Editing a minibinder against an Elusimicrobiota thioredoxin

The starting design was a 65-residue minibinder that set a beta sheet and a helix against a thioredoxin from Elusimicrobiota, mostly over the target's surface loops. All structures and binding outcomes described here were computed, not measured.

Target sequence: MDSKLTVTDASFETAFKKYEKAEMIEFFASWCQHCKQMAGLVNTLAKAYANRAAVLAVDVETSPRTARRFGVQGVPAFVFVKNGQIVKRMAGEFSEEELRRQLDALLK

Starting binder sequence: MRIVDTVERDGNTYILVEDRGRYRLDIYDADGRLLLAMGDERQSDEEQERALRWMRAVMRNLRAQ

Here is the predicted structure of the unmutated complex.
């Protein structure tokens, strides 16, 4: 079972509210090589934080309204949410350690 | 390598680049650091066309602001 949750424009709001206490939202595209290279580490983080923070994933091509809502202009991009509020935006390729630091900070 | 378009917005610089028939969008932050380069030689022709459509849409949206 894949522990990260891929959402669409239709399903985003329900998932966002359900997990609003703590979540990392990844924005990706199928043509994005850096996104493909990061897929394994994002899944690893989703499993490692499964009972503490949700990891959501949004394909910017199939869910353009959600991408626009979060101001996503390039992929990969990551948005961190605590209690329904965006607390951090990061664009680009990051190491697993960098993303872990942000998730740990989110849970403090 | 050829610069096709440049837009500055909110401290970031967006440079659309063409190299040997392939396109890349480079995004720099206010400190001049490369945040992201979208476009990759490993993309298939179909992937490059989809990526280029995204890149052009980004540039259009920035200019419409």
């Amino acid at each position: 079972m894949d522990s990260k949750l891929t959402v669409t424009d239709a399903s985003f709001e329900t998932a966002f509210k359900k997990y609003e206490k703590a979540e990392m939202i990844e924005f990706f595209a199928s043509w994005c090589q850096h996104c493909k290279q990061m897929a394994g580490l994002v899944n690893t983080l989703a499993k490692a934080y499964a009972n503490r923070a949700a990891v959501l994933a949004v394909d910017v091509e199939t869910s353009p309204r959600t991408a626009r809502r979060f101001g996503v202009q390039g992929v990969p991009a990551f948005v961190f949410v605590k209690n329904g509020q965006i607390v951090k935006r990061m664009a680009g390729e990051f190491s697993e350690e960098e993303l872990r630091r942000q998730l740990d900070a989110l849970l403090k | 390598m050829r610069i096709v378009d440049t837009v500055e917005r909110d401290g970031n610089t967006y440079i659309l680049v063409e190299d040997r028939g392939r396109y890349r969008l480079d995004i720099y932050d206010a400190d001049g650091r490369l945040l992201l380069a979208m476009g990759d030689e490993r993309q298939s022709d179909e992937e490059q066309e989809r990526a280029l459509r995204w890149m052009r849409a980004v540039m259009r949206n920035l200019r419409a602001q």

The binder's M38, E47, A51 and W54 gathered around the target's W31. Its L36 lay against target G74 and V75, while its Y14, W54 and V58 met target Q73. At the polar margins, binder R50 hydrogen-bonded to target S30 and formed a salt bridge with target E61, and binder E47 paired with target K36. Each mutant was made from the best design so far, called the parent, and compared with it. Edits always refer to binder residues.

The first mutant carried Y14F, L35F and R50Y, and was predicted to perform far worse against the target than the parent. No reliable pose emerged. Y14F removed the hydroxyl from a strand residue that had hydrogen-bonded to target Q73, and L35F enlarged one that only grazed target A91 and G92. R50Y took away the charge that had paired with target E61, a plausible cause, though the edits could not be separated.

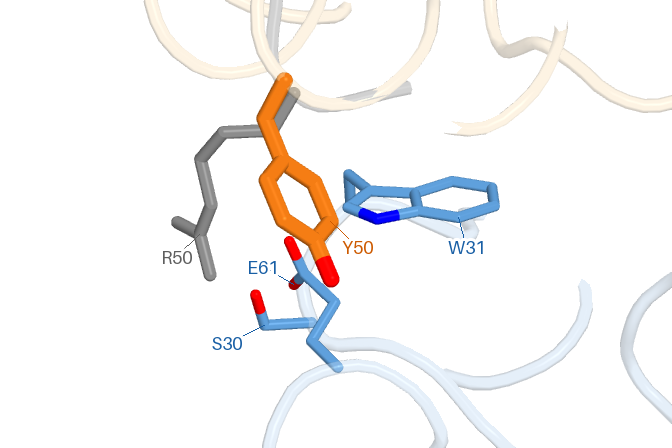
R50Y, overlaid on the parent's pose near target S30, W31 and E61, with the old side chain gray, the new one orange and target residues blue. These views use one predicted model apiece and draw its polar contacts as dashes; the text goes by what most predictions agree on, which may be fewer bonds.

Once Y14F, Q43M and V58I were introduced, the binder was predicted to bind more tightly. In a binder loop, Q43 had hydrogen-bonded to the backbone of target W31, whereas M43 packed against that residue, as suits a flexible, nonpolar side chain beside an indole ring. F14 and I58 both stayed against target Q73, although the hydrogen bonds to it from binder positions 14 and 54 were lost. Binder M38 gained contact with target V75, and W54 with target G74. Added packing appeared to outweigh the lost hydrogen bonds, and this mutant became the parent.

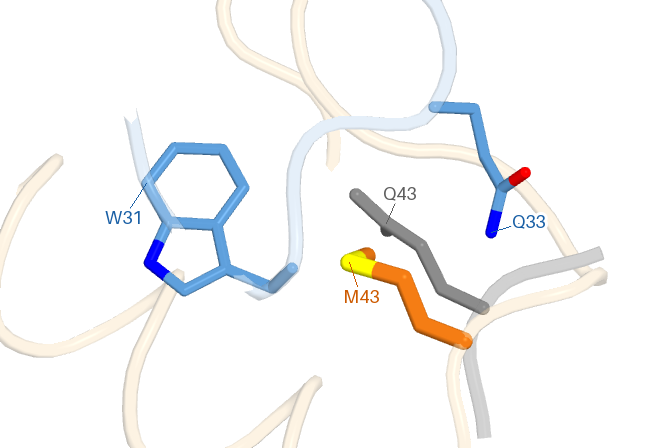
Q43M beside target W31 and Q33.

With L36F, the binder was expected to bind less tightly. The leucine, on the fourth strand, had rested on target G74 and V75. The phenylalanine kept G74 and reached A91 and G92, but both it and binder M38 lost touch with V75. The bulkier ring probably disturbed a close fit against this loop, and leucine was retained.

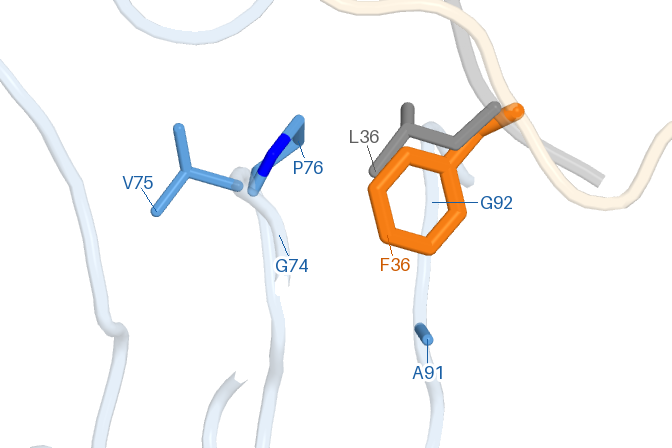
L36F among target G74, V75, P76, A91 and G92.

The predicted effect of L36I, R50N and A51F was to reduce binding sharply, leaving no dependable pose. Isoleucine moved the branch point of the side chain facing target G74 and V75. Asparagine was shorter than R50 and had no charge to offer target E61, and phenylalanine put a large ring where a methyl group had met target W31. Any of these might have been responsible.

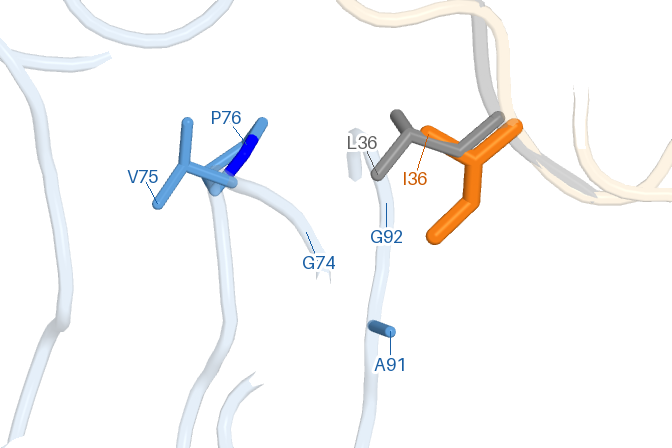
L36I, overlaid on the parent's pose near target G74, V75, P76, A91 and G92.

Next to the parent, the L62F mutant was predicted to bind worse. L62, late in the helix, had only brushed target Q73. The new ring packed against it and binder N12 gained a hydrogen bond to it, but binder I58 lost its contact there. New contacts evidently did not guarantee a better interface, and L62 stayed.

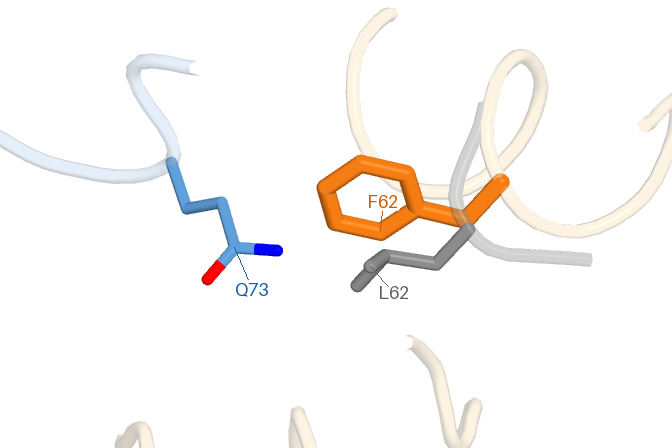
L62F beside target Q73.

Swapped into the parent, R42S, E46D and N61E boosted predicted binding. The long loop residue R42 had leaned on target Q33, whereas the small serine hydrogen-bonded to it. Position 46 had no lasting contact with the target before or after. The binder's new E61 came just within reach of target R68, offering a complementary charge. Either polar change could have helped, and all three edits were carried forward.

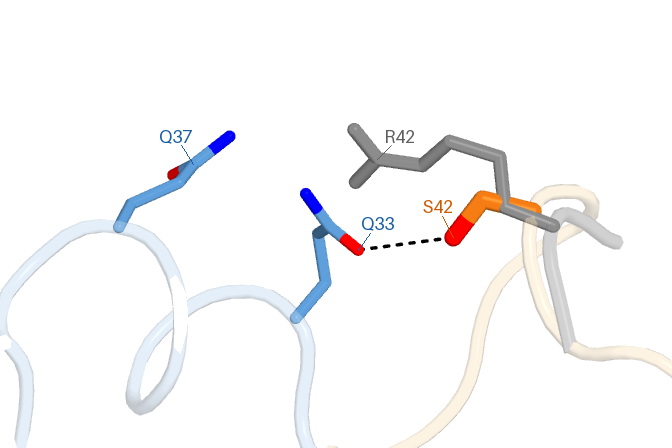
R42S near target Q33 and Q37.

The M55F mutant performed better than the parent in the prediction. The methionine, on the helix, had made no consistent contact with the target, but the phenylalanine packed against target W31. As this edit stood alone, the gain could be assigned to it, probably because the ring covered more of the tryptophan. This mutant became the parent, and in its model binder E61 formed a salt bridge with target R68.

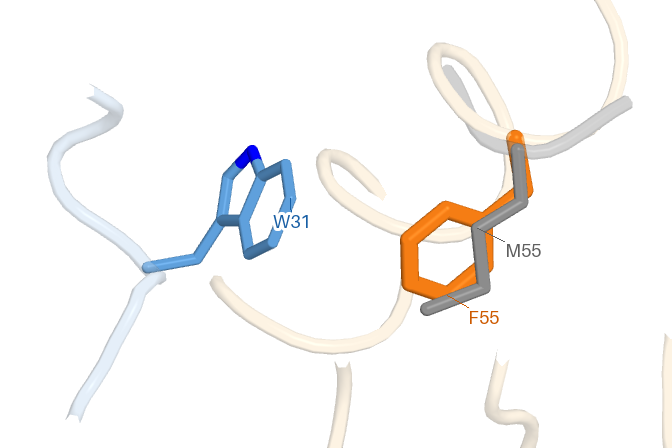
M55F beside target W31.

Once L62Y was introduced, modelled binding became looser. Like phenylalanine before it, tyrosine turned a glancing contact with target Q73 into firm packing, and binder N12 again hydrogen-bonded to Q73. The contacts did not explain the loss, but neither aromatic residue had matched leucine here.

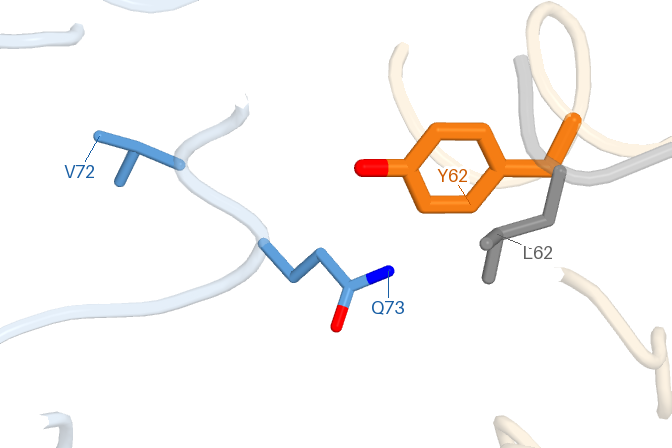
L62Y near target V72 and Q73.

With I27S, L36Q and R50Y, the binder was expected to bind much less tightly, and it had no well-defined pose. I27, on the third strand, had scarcely met target Q73, so serine may have mattered more to the binder's own fold. Glutamine brought a polar amide to the patch at target G74 and V75, and tyrosine again removed the salt bridge to target E61.

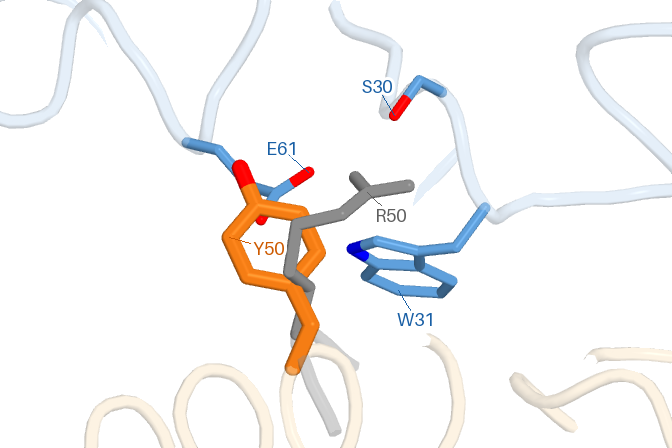
R50Y, overlaid on the parent's pose near target S30, W31 and E61.

Together, L36M, M43L and E61R reduced predicted binding. M36 kept the contacts with target G74 and V75 and added A91, while L43 still packed against target W31. The clearest difference lay at binder position 61, where a salt bridge with target R68 gave way to two arginines side by side. Repulsion was a likely explanation, although this edit was not tested alone.

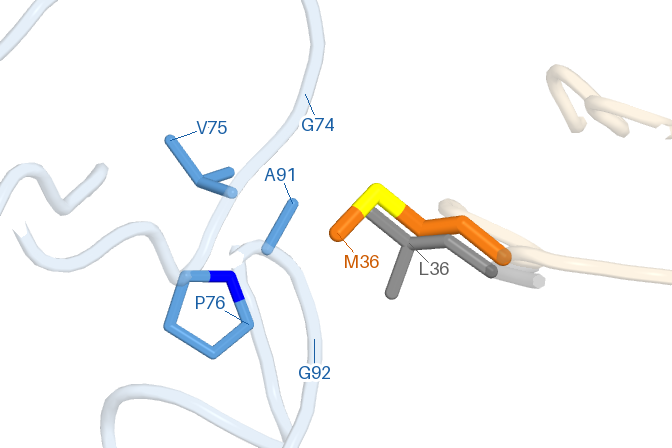
L36M among target G74, V75, P76, A91 and G92.

Next to the parent, the M38R mutant was predicted to bind far worse, and could not be placed on the target with confidence. M38 had reached from the fourth strand to target W31, G74 and V75, in the middle of the interface. Arginine would have brought a charge into that largely nonpolar space, where shedding its water would be costly. This single edit showed how sensitive the position was.

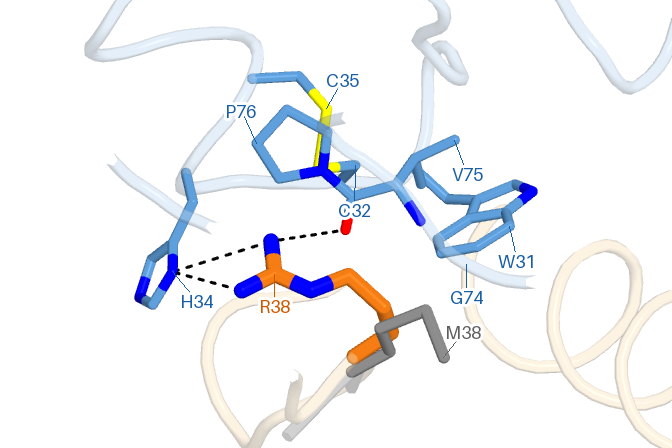
M38R among target W31, C32, H34, C35, G74, V75 and P76.

Swapped into the parent, M38N, M43L and R50M severely impaired predicted binding, again without a reliable pose. Asparagine was probably too short and polar to fill the space between target W31 and V75. Methionine at position 50 could not replace the polar bonds to target S30 and E61. M43L was the mildest change, having kept its contact with target W31 in an earlier mutant.

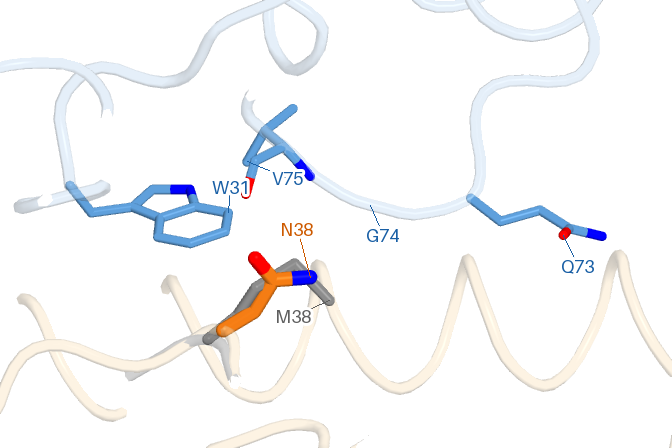
M38N, overlaid on the parent's pose near target W31, Q73, G74 and V75.

The mutant with D40H, R50E and I58V was computed to perform far worse than the parent, and its placement was uncertain. D40 had been at the fringe of target Q33, and I58 by now only skimmed target V72 and Q73. R50E, in contrast, replaced the partner of target E61 with a like charge, making it the likeliest source of the loss.

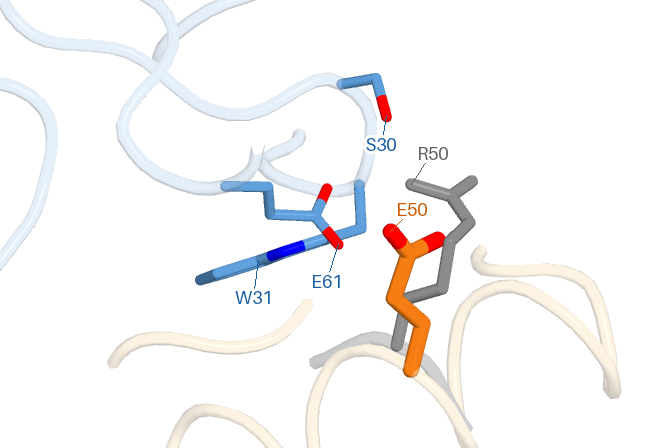
R50E, overlaid on the parent's pose near target S30, W31 and E61.

Once F14V, I27Y and E61D were introduced, modelled binding became much looser. The small valine lost the contact that F14 had made with target Q73, and Y27 packed there instead. Aspartate kept the negative charge at binder position 61 but, being shorter, hardly reached target R68. Binder L36 also lost target V75, so the damage seemed to be spread across the interface.

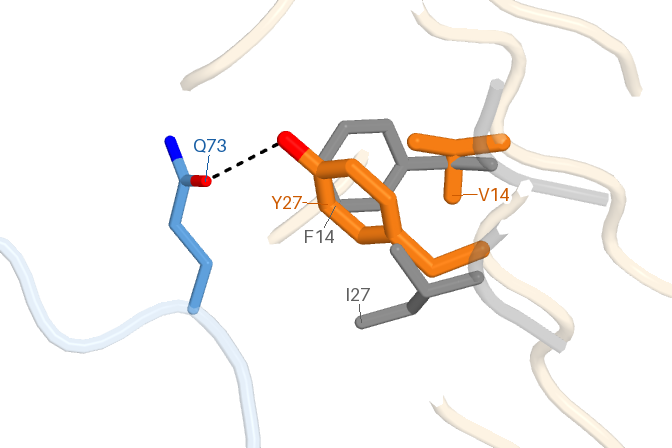
I27Y and F14V beside target Q73.

With F14Y, S42R and W54F, the binder was expected to bind far less tightly. The first two edits restored starting residues: Y14 regained its hydrogen bond to target Q73, while R42 traded a hydrogen bond to target Q33 for packing. F54 touched target W31, V60 and G74 just as the tryptophan had, but binder L36 lost target V75. The smaller ring may have filled the site less well, though the contacts hardly accounted for so large a drop.

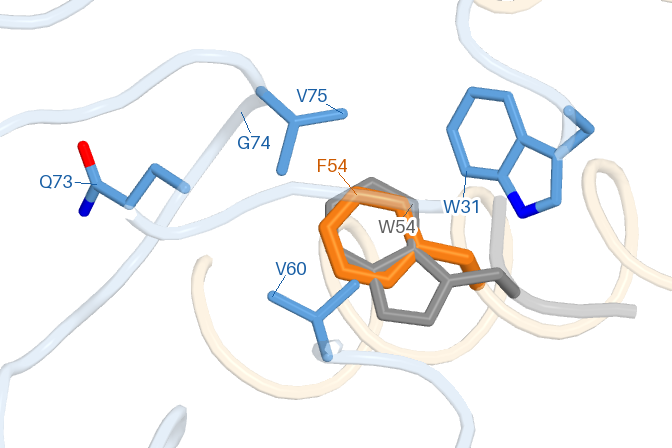
W54F among target W31, V60, Q73, G74 and V75.

The predicted effect of R50H, W54M and I58S was a steep fall in binding, with no dependable pose. Histidine, shorter and mostly uncharged, was a poor substitute for arginine opposite target E61. Methionine lacked the broad ring that had spanned target W31, V60 and G74, and serine removed nonpolar bulk near target V72 and Q73. Their separate contributions remained unknown.

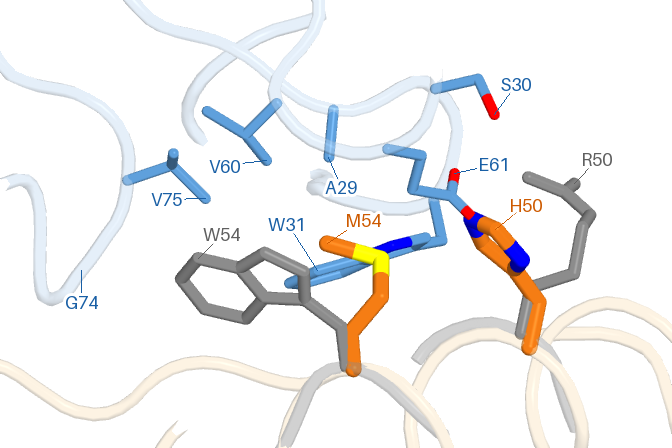
W54M and R50H, overlaid on the parent's pose near target A29, S30, W31, V60, E61, G74 and V75.

Next to the parent, the mutant with F14L, M38Y and S42Y was predicted to bind far worse, and no convincing pose was found. Leucine removed the ring that had lain against target Q73, and Y42 put a bulky group where serine had hydrogen-bonded to target Q33. Y38 may have been too rigid and polar for the space methionine had occupied between target W31 and V75.

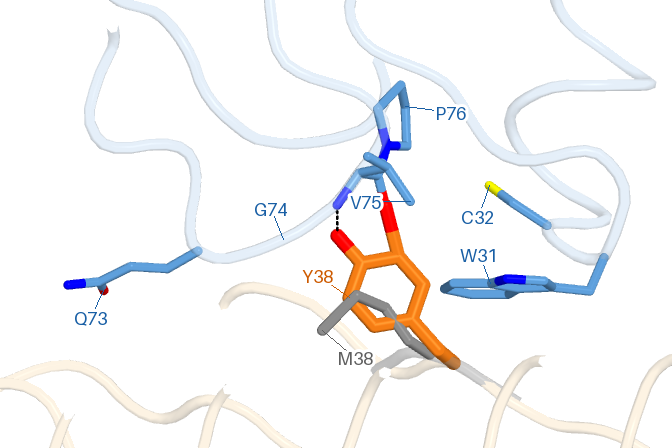
M38Y among target W31, C32, Q73, G74, V75 and P76.

The best design was therefore the M55F mutant, which also carried Y14F, R42S, Q43M, E46D, V58I and N61E. It was predicted to bind far better than the starting design, and its interface was modelled with confidence.

Final binder sequence: MRIVDTVERDGNTFILVEDRGRYRLDIYDADGRLLLAMGDESMSDDEQERALRWFRAIMRELRAQ

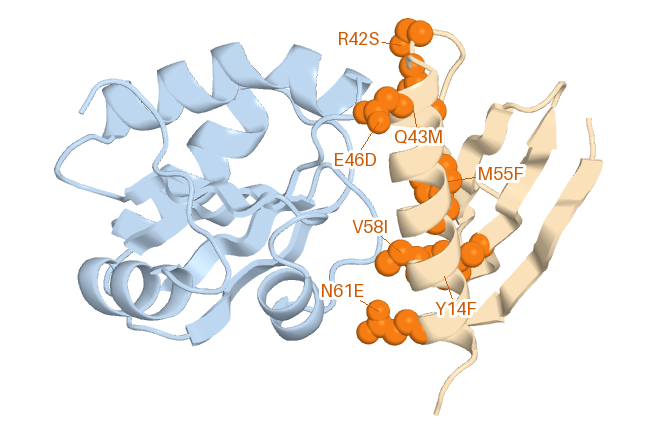
The final complex, with the target pale blue, the binder pale orange and side chains that differ from the start as orange spheres.

The predictions favored a binder that enclosed target W31 in nonpolar side chains: methionines at 38 and 43, a small alanine at 51, and aromatic rings from W54 and F55. Binder L36 and M38 covered target G74 and V75, and F14 rested on target Q73. Around this core, the preferred designs matched the target's polar groups, with binder R50 facing target S30 and E61, binder E47 facing K36, binder E61 facing R68, and binder S42 facing Q33. Single edits argued against arginine at binder position 38, phenylalanine at 36, and phenylalanine or tyrosine at 62. Combined edits also cautioned against replacing R50, shrinking W54, or setting a positive charge opposite target R68, although none of those changes was tested on its own.